User: The target is a glutaredoxin domain-containing protein, and the binder is an antibody Fv.

Target sequence: MKVEMYTLSTCPWCNKTKEFFKEKNIDFNYIDYDLADDEEKKRIIADMRQSAGQTSFPFVKIDDEVVVGYDIDKYEELIAKAS

Starting binder: VH: EVKLEESGGGLVQPGGSMKLSCAASGFDISLYAMDWVRQSPEKGLEWVAEIMDKGYGYAIHYAESVKGRFTVSRDDSKSSVYLQMNSLRAEDTGIYYCSGQDGLYWGQGTLVTVSA VL: QVVLTQSPGIMSASPGEKVTITCSASSSVSWMYWFQQKPGTSPKLWIYSTSNLASGVPARFRGSGSGTSYSLTISRMEAEDAATYYCQQFDDNTWTFGGGTKLEIK

This is the structural model for those sequences.
Amino acid sequence: MKVEMYTLSTCPWCNKTKEFFKEKNIDFNYIDYDLADDEEKKRIIADMRQSAGQTSFPFVKIDDEVVVGYDIDKYEELIAKAS
Amino acid sequence: EVKLEESGGGLVQPGGSMKLSCAASGFDISLYAMDWVRQSPEKGLEWVAEIMDKGYGYAIHYAESVKGRFTVSRDDSKSSVYLQMNSLRAEDTGIYYCSGQDGLYWGQGTLVTVSA
Amino acid sequence: QVVLTQSPGIMSASPGEKVTITCSASSSVSWMYWFQQKPGTSPKLWIYSTSNLASGVPARFRGSGSGTSYSLTISRMEAEDAATYYCQQFDDNTWTFGGGTKLEIK
């Protein structure tokens, strides 16, 4: 299972999401949008719009599925599907 | 350069109304929740209201002390956030700040004085 | 609702002294935020998510803690560190601030 995120460095919801995957012993990668340079920021926004039509943080990809925002129930649903 | 600029403060009588505005430049507020926080000598910093971004359905939360009297709103196309304040009381007196990205960005504040 | 109690309310420190400001929560919180405010200015985010220094904050500052007990530490006080420091937490989309600690240079 592959978990990747776009986050904000100061964001409590993003921290809660990272904690959730850590507590489940699921590895993840993330990019803090607010710390990225201008070109990376443009790429991230384009990816969010193209893949989900929305631009909210955290932006979570679990394999081929996108969850926009902090949604523990949806994360658990997708984790169960992958097992 | 990120800038938040509050306006609309001033002197108002108890029971009166006032609308505050916050204009943002230098960042895209549509990506963020936006908050109003006020400050007075008696109470220090006190959170007032939050309006979430579109991805969270523009959900709104209020402090209990202002619920039913204040209304927060946003217009992302104008890079602006608003606070409509009704039924104002002396205890609403303070400096009102607009804040973004979890307190990373703050305006300079606008003074609201509620006095007979 | 979580109540944050800061201690001390006011303190003085000489240049070079170690400073510790504490923030107690009435119930467990996940992360603590700290703001610095000087007279006539708006608050500035100083420490976020308990231990991360905001951009431009000197390395002599440190945030630590967990559960109900959090602290901000300055390893060596400097005159520019004189300010009021507020702790703050986010619980269920509710911001709660401590009462502030006024730090003066001696």
């Amino acid at each position: 299972m592959k978990v990747e995120m776009y986050t904000l460095s100061t964001c409590p919801w993003c921290n809660k999401t990272k904690e959730f995957f850590k507590e489940k012993n699921i590895d993840f990668n993330y990019i803090d949008y607010d710390l990225a340079d201008d070109e990376e920021k443009k790429r991230i926004i384009a990816d969010m719009r193209q893949s989900a039509g929305q631009t909210s943080f955290p932006f979570v990809k679990i394999d081929d599925e996108v969850v926009v925002g902090y949604d523990i129930d949806k994360y658990e649903e997708l984790i169960a599907k992958a097992s | 350069e990120v800038k938040l600029e509050e306006s609309g403060g001033g002197l108002v009588q108890p029971g009166g109304s006032m609308k505050l505005s916050c204009a943002a430049s230098g960042f895209d507020i549509s990506l963020y929740a936006m908050d109003w926080v006020r400050q007075s000598p008696e109470k220090g910093l006190e959170w007032v209201a939050e309006i979430m971004d579109k991805g969270y359905g523009y959900a709104i939360h209020y402090a209990e002390s202002v619920k039913g009297r204040f209304t927060v709103s946003r217009d992302d196309s104008k890079s602006s956030v608003y606070l409509q304040m009704n039924s104002l009381r002396a205890e609403d007196t303070g400096i009102y700040y607009c804040s973004g990205q979890d307190g990373l960005y703050w305006g300079q504040g606008t003074l609201v004085t509620v006095s007979a | 609702q979580v109540v944050l109690t800061q201690s001390p309310g006011i303190m003085s420190a000489s240049p070079g002294e170690k400073v510790t400001i504490t923030c107690s929560a009435s119930s467990s919180v996940s992360w603590m935020y700290w703001f610095q405010q000087k007279p006539g200015t708006s608050p500035k985010l100083w420490i976020y998510s308990t231990s991360n220094l905001a951009s431009g904050v000197p390395a002599r500052f440190r945030g630590s803690g967990s559960g109900t007990s959090y602290s901000l530490t300055i390893s060596r006080m400097e005159a520019e560190d004189a300010a009021t420091y507020y702790c703050q937490q986010f619980d269920d989309n509710t911001w709660t601030f401590g009462g502030g600690t006024k730090l003066e240079i001696k």

Where is the site?

Expert: It spans the target's loop from Leu8 to Cys11, the adjoining helix with Pro12, Trp13, Asn15 and Lys16, and loops around Ser56 and Gly69, plus Tyr33, Asp34 and Ile45. Numbering is sequential along each chain, not by an antibody scheme. All structures and outcomes here are unverified predictions from a model, not measurements.

User: The first round pairs heavy-chain L31E with light-chain S49K. Leu31 rests against target Tyr33, Ile45 and Thr55, and Ser49 hydrogen-bonds to target Asn15. True or false: predicted binding weakens.

Expert: True. The antibody sits differently, with Glu31 making no lasting contact and Lys49 reaching target Ala52, Gly53 and Gln54. A charge probably suits leucine's largely hydrophobic patch poorly, though either change could be responsible.

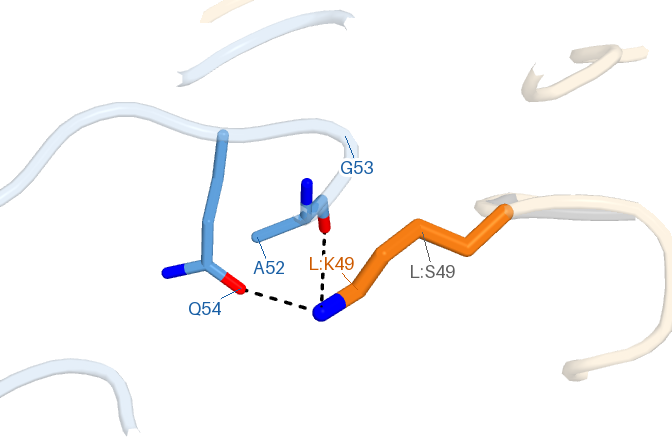
Light-chain S49K by target Ala52, Gly53 and Gln54, old binder overlaid on the new pose, with the old side chain gray, the new orange and the target blue. Throughout, dashed lines are the polar contacts of just the one model drawn; some don't hold up in repeat predictions, and the text doesn't count them.

User: Heavy-chain Tyr56 touches target Ser56 and Gly69 and hydrogen-bonds to the Phe57 and Tyr70 backbone. Light-chain Tyr33 bonds to the target's Thr10 backbone. Gain, loss or no change from Y56F with Y33H?

Expert: A large predicted loss, with no reliable placement of the antibody. Both changes remove a hydroxyl, which may be what grips the target's backbone.

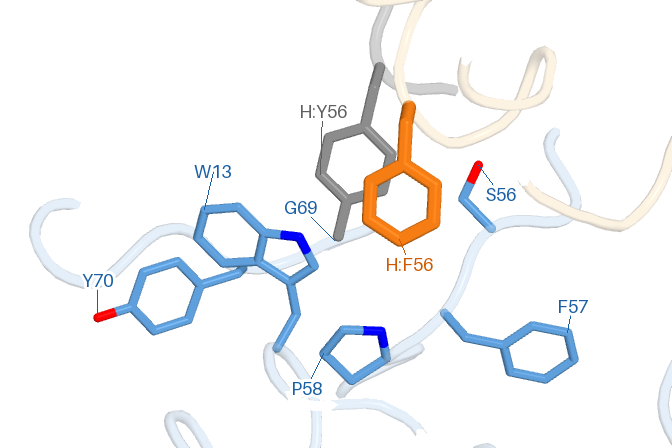
Heavy-chain Y56F overlaid on the earlier pose, near target Ser56, Phe57 and Tyr70.

User: Light-chain Tyr48, in the framework, lies against target Ser9 and Thr10. Does Y48S lose affinity?

Expert: Yes, predicted affinity drops sharply, and the model cannot settle on a complex. Serine is probably too small to cover that loop.

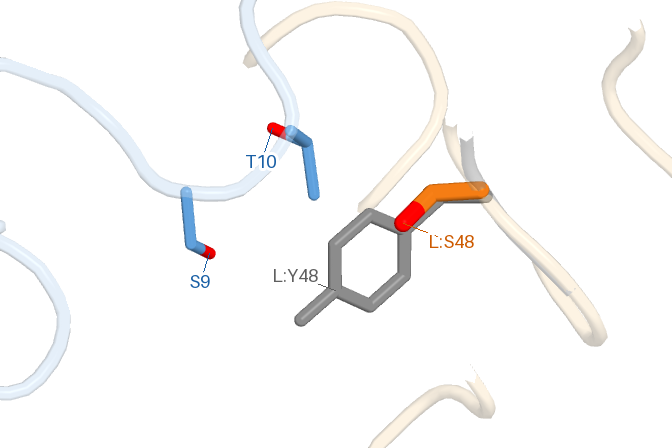
Light-chain Y48S overlaid on the earlier pose, beside target Ser9 and Thr10.

User: Heavy-chain Gly55 hydrogen-bonds through its backbone to target Ser56, and light-chain Trp31 leans on target Asn15 and Lys16. Any binding penalty from G55Q with W31Y?

Expert: Yes, a severe predicted penalty, and the docking becomes uncertain. Glutamine may crowd or reshape the glycine's loop, but the two effects cannot be separated.

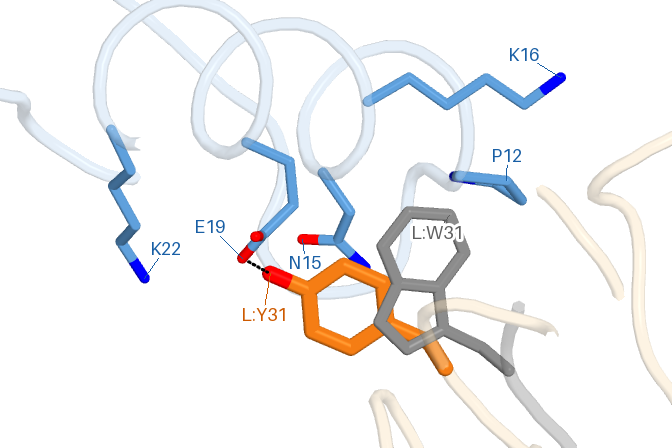
Light-chain W31Y near target Pro12, Asn15 and Lys16.

User: Back at light-chain Tyr48, over target Ser9 and Thr10, does Y48L do anything to binding?

Expert: Yes, it greatly weakens predicted binding, leaving no dependable pose. Since neither serine nor leucine substitutes, the broad, flat ring probably matters more than a hydroxyl or hydrophobicity alone.

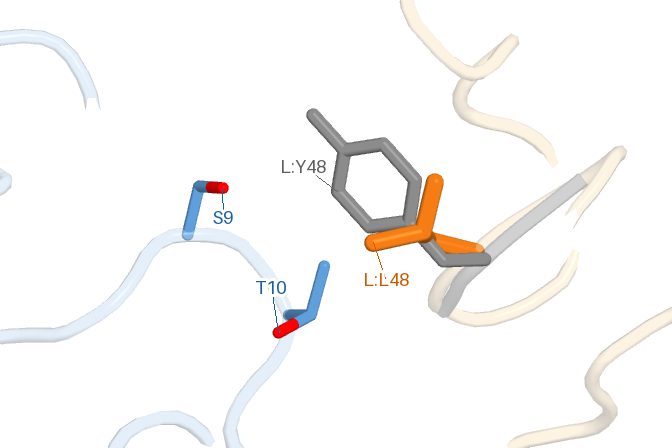
Light-chain Y48L overlaid on the earlier pose, beside target Ser9 and Thr10.

User: Heavy-chain Tyr32 contacts target Leu8, and light-chain Tyr33 bonds to the target's Thr10 backbone. What happens to affinity with Y32F and Y33F together?

Expert: Predicted affinity falls steeply. Phe32 still meets Leu8, while Phe33 touches target Pro12 and cannot bond to Thr10. That missing bond is the likelier cause, though neither change is tested alone.

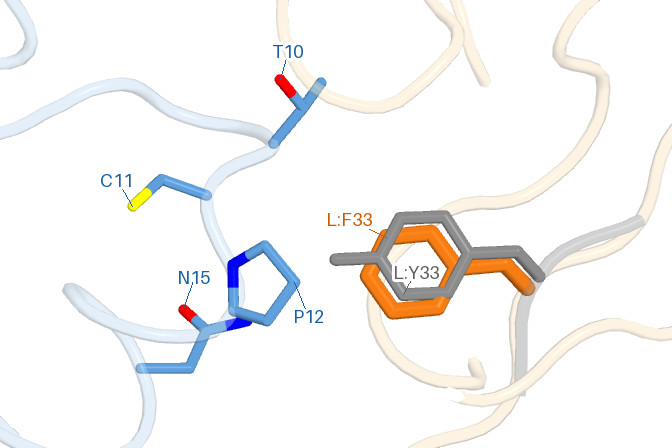
Light-chain Y33F near target Thr10, Cys11 and Pro12.

User: Next come heavy-chain Y56T and light-chain Y33V, replacing the tyrosines that bond to the target backbone at Phe57, Tyr70 and Thr10. True or false: the variant is predicted to bind less tightly.

Expert: True, much less. Thr56 only grazes target Ser56, and Val33 has no stable contact. The antibody shifts, losing hydrogen bonds from heavy-chain Gly55 and Asp102 too. These short side chains probably cannot span the gaps.

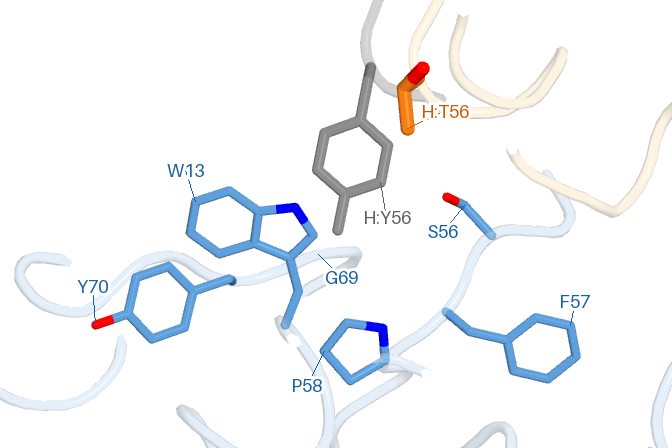
Heavy-chain Y56T near target Ser56, Phe57 and Tyr70.

User: Heavy-chain Leu31 sits against target Tyr33, Ile45 and Thr55, and heavy-chain Asp53 hydrogen-bonds to target Ser56. Gain, loss or no change from L31E with D53L?

Expert: A large computed loss, without a trustworthy structure. The pair puts charge at a hydrophobic contact and hydrocarbon at a polar one, and either mismatch could hurt.

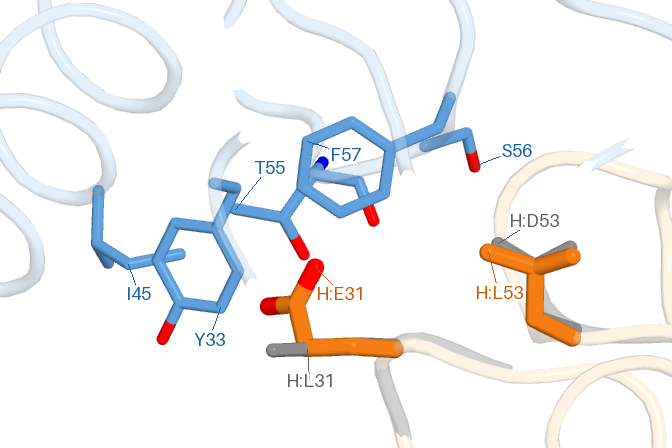
Heavy-chain L31E and D53L overlaid on the earlier pose, near target Tyr33, Ile45 and Ser56.

User: Light-chain Phe90 presses on target Pro12. Does F90S lose affinity?

Expert: No, it gains predicted affinity and becomes the current lead. Ser90 hardly reaches Pro12, so its own contacts don't explain the gain. Removing the ring may let neighboring loops settle better.

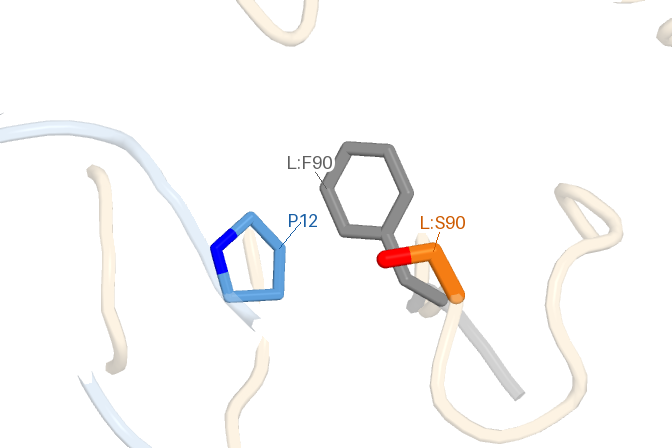
Light-chain F90S beside target Pro12.

User: In the current lead, heavy-chain Leu31 contacts target Tyr33 and Ile45. Any penalty from L31N?

Expert: Yes, a large one in the prediction, with no convincing pose. Asparagine is about leucine's size but polar, which suggests this patch needs a hydrophobic partner.

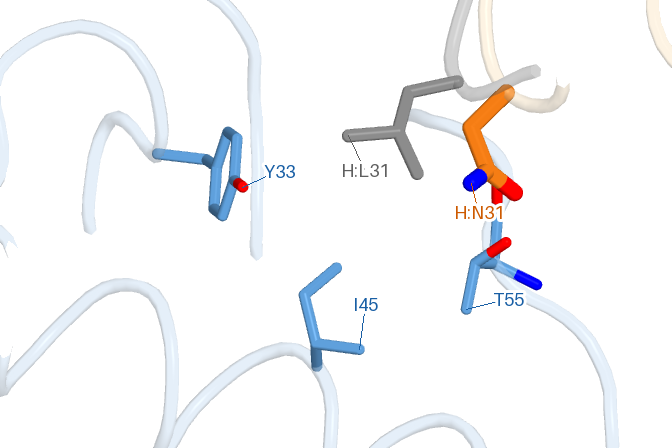
Heavy-chain L31N overlaid on the earlier pose, near target Tyr33, Ile45 and Thr55.

User: Heavy-chain Tyr56 now touches target Trp13 alongside its earlier partners, and heavy-chain Gln101 hydrogen-bonds to target Thr10 and Asp34. Does Y56F with Q101S do anything to binding?

Expert: Yes, modelled binding is far weaker and the placement unreliable. Phenylalanine lacks the hydroxyl, and serine is probably too short to bridge Thr10 and Asp34. Their shares are unknown.

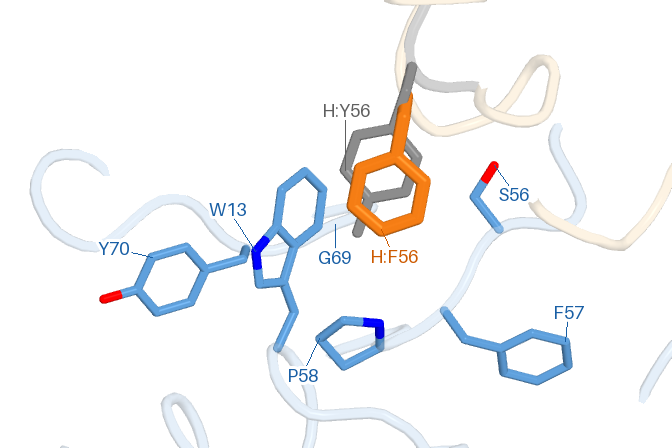
Heavy-chain Y56F overlaid on the earlier pose, near target Trp13, Phe57 and Tyr70.

User: What happens to affinity with heavy-chain Y56P alone, replacing the tyrosine that touches target Trp13, Ser56 and Gly69 and bonds to Phe57 and Tyr70?

Expert: Predicted affinity falls. Pro56 merely brushes target Ser56, and heavy-chain Gly55 loses its bond to that serine. This single change suggests that tyrosine both makes contacts and helps position its loop.

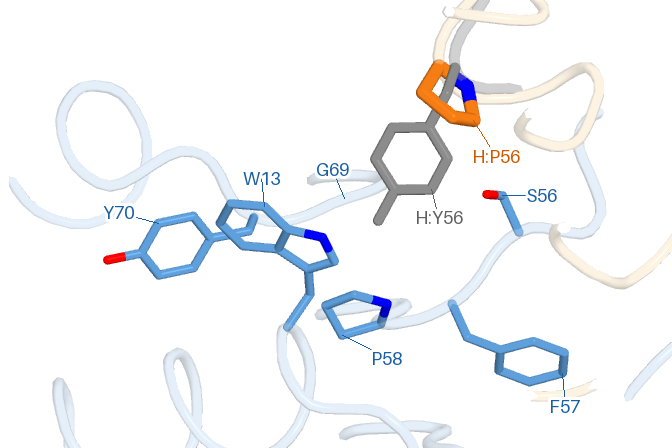
Heavy-chain Y56P near target Trp13, Ser56 and Gly69.

User: Heavy-chain Asp53 bonds to target Ser56, and light-chain Tyr48 covers target Ser9 and Thr10. True or false: D53N with Y48S binds less tightly than the current lead.

Expert: True, by a wide predicted margin. Asn53 keeps the Ser56 bond, but Ser48 scarcely meets its loop, and heavy-chain Tyr56 loses its bond to target Tyr70. Y48S, already costly alone, is the likelier cause.

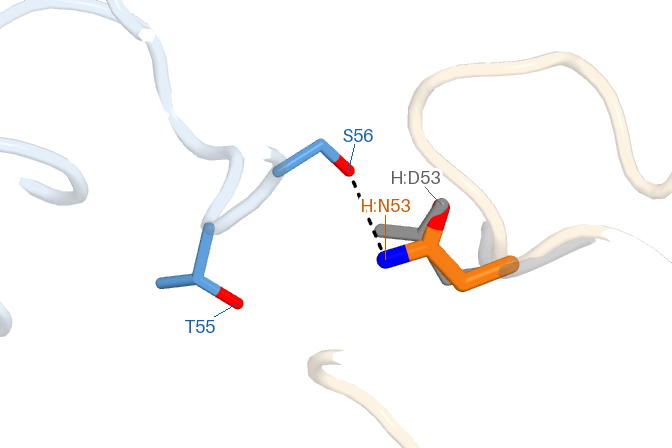
Heavy-chain D53N beside target Thr55 and Ser56.

User: Light-chain Trp31 lies along target Asn15, Lys16 and Glu19, and the backbone of light-chain Asp91 bonds to that lysine. Gain, loss or no change from W31Q with D91W?

Expert: A large predicted loss, and the complex is unresolved. Trp91 may add awkward bulk and removes a negative charge near Lys16, but this round cannot apportion the loss.

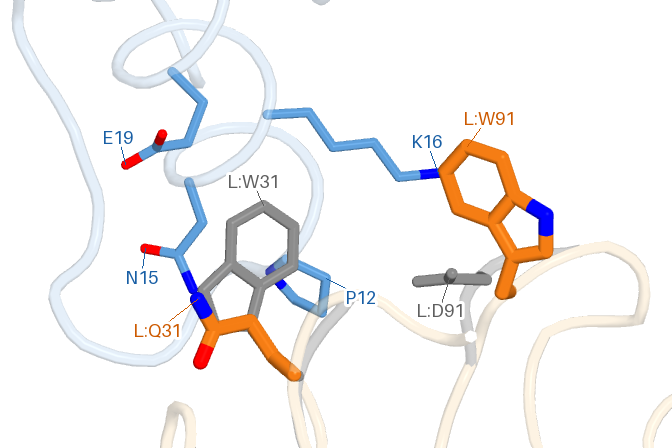
Light-chain W31Q and D91W overlaid on the earlier pose, near target Asn15, Lys16 and Glu19.

User: Heavy-chain Asp102 bonds to target Thr10 and the Cys11 backbone and touches Pro12, while heavy-chain Tyr56 holds the target's Phe57 and Tyr70 backbone. Does Y56D with D102L lose affinity?

Expert: Yes, a great deal in the model, which finds no credible pose. Aspartate lacks tyrosine's ring and reach, and leucine's side chain cannot hydrogen-bond, so both may contribute.

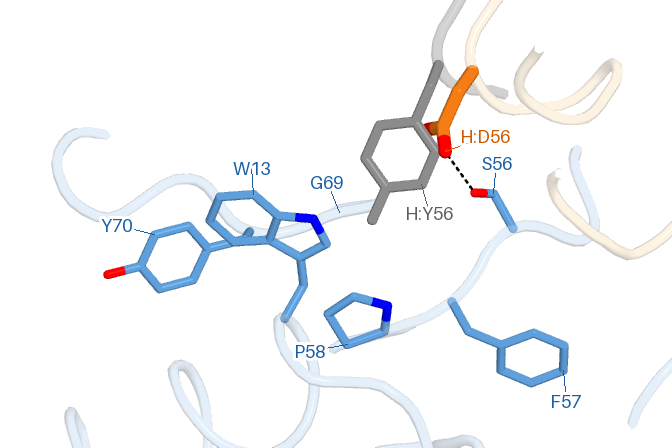
Heavy-chain Y56D near target Ser56, Phe57 and Tyr70.

User: Heavy-chain Leu31 meets target Tyr33 and Ile45, and light-chain Asn93 touches and hydrogen-bonds to target Trp13. Any penalty from L31A with N93T?

Expert: Yes, a steep predicted penalty. Ala31 contacts target Thr55 and Phe57 instead, Thr93 touches Trp13 without the bond, and heavy-chain Gln101 picks up target Leu8. Alanine is probably too small for leucine's patch, though the lost bond may also count.

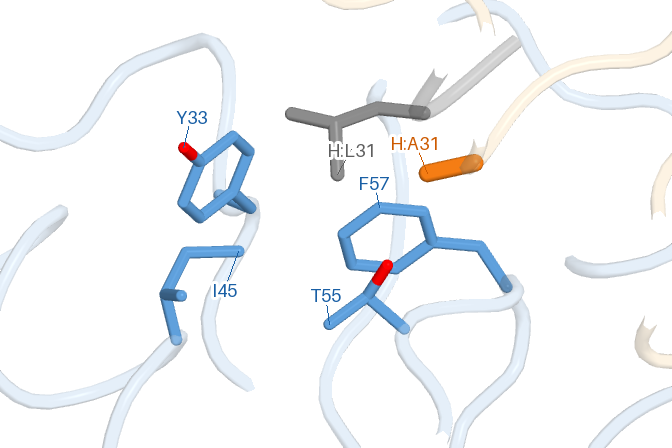
Heavy-chain L31A near target Tyr33, Ile45, Thr55 and Phe57.

User: Heavy-chain Asp102 engages target Thr10, Cys11 and Pro12, and light-chain Trp31 lies on target Asn15, Lys16 and Glu19. Does D102S with W31Q do anything to binding?

Expert: Yes, it strengthens predicted binding, and both changes join F90S in the current lead. Ser102 keeps only the Pro12 contact, while Gln31 touches and hydrogen-bonds to Asn15 and Pro12, the latter through the proline's backbone. Light-chain Leu45 now meets target Thr10. Light-chain Ser49 touches Asn15 without its former bond, and heavy-chain Tyr56 loses its bond to target Tyr70.

Glutamine's amide may suit this polar helix face, and serine may avoid burying a charge. Neither earns sole credit, especially as W31Q fares poorly alongside D91W.

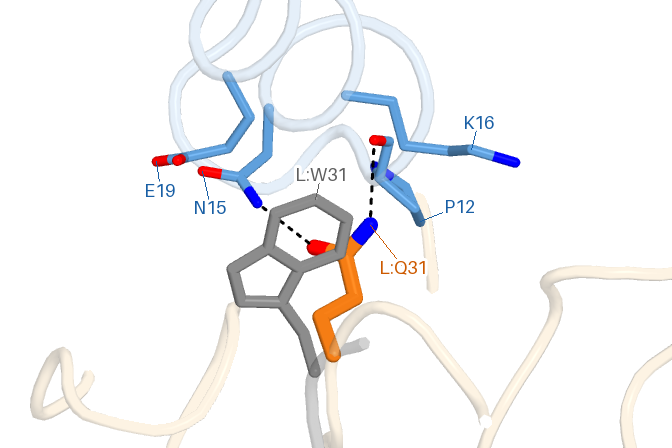
Light-chain W31Q near target Pro12, Asn15, Lys16 and Glu19.

User: Light-chain Asn93 now only skims target Trp13. What happens to affinity with N93V?

Expert: Predicted affinity falls. Val93 holds no lasting contact, but so small a difference explains little. Valine, branched like the earlier threonine, may suit this loop's shape poorly.

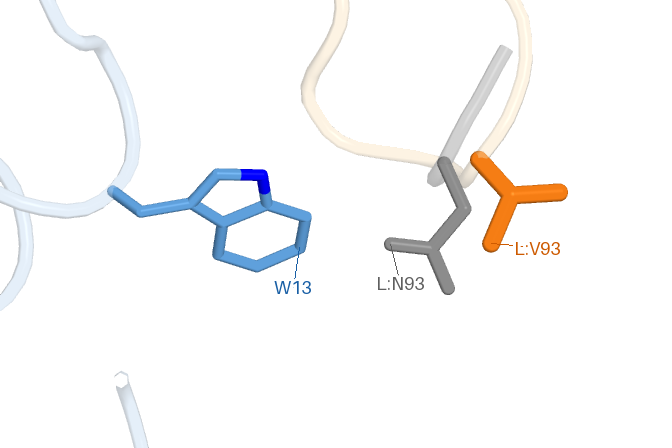
Light-chain N93V beside target Trp13.

User: Which design comes out best?

Expert: The one carrying light-chain F90S and W31Q with heavy-chain D102S. It is predicted to bind far better than the start, with a confidently modelled interface.

Its sequence is: VH: EVKLEESGGGLVQPGGSMKLSCAASGFDISLYAMDWVRQSPEKGLEWVAEIMDKGYGYAIHYAESVKGRFTVSRDDSKSSVYLQMNSLRAEDTGIYYCSGQSGLYWGQGTLVTVSA VL: QVVLTQSPGIMSASPGEKVTITCSASSSVSQMYWFQQKPGTSPKLWIYSTSNLASGVPARFRGSGSGTSYSLTISRMEAEDAATYYCQQSDDNTWTFGGGTKLEIK

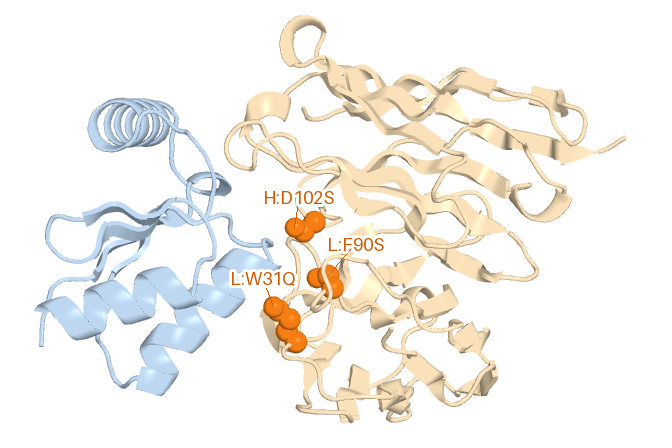
The final complex, with the target pale blue, the binder pale orange and side chains that differ from the start as orange spheres.

User: What does this target want from a binder?

Expert: The predictions favor hydrophobic heavy-chain Leu31 against target Tyr33 and Ile45, and the ring of light-chain Tyr48 over target Ser9 and Thr10. They also favor heavy-chain Tyr56 and light-chain Tyr33 for bonding to the target backbone at Phe57 and Thr10, though evidence for their hydroxyls comes from paired changes.

In the best design's heavy chain, Tyr32 covers target Leu8, Asp53 and Gly55 bond to target Ser56, and Gln101 bridges target Thr10 and Asp34. Around target Pro12 and Asn15, smaller neutral polar side chains are favored: light-chain Ser90, and light-chain Gln31 together with heavy-chain Ser102.

The predictions argue against polar or tiny residues at heavy-chain 31, replacing those tyrosines, and branched residues at light-chain 93. Extra bulk at heavy-chain 55 or light-chain 91 also looks risky, though neither is tested alone.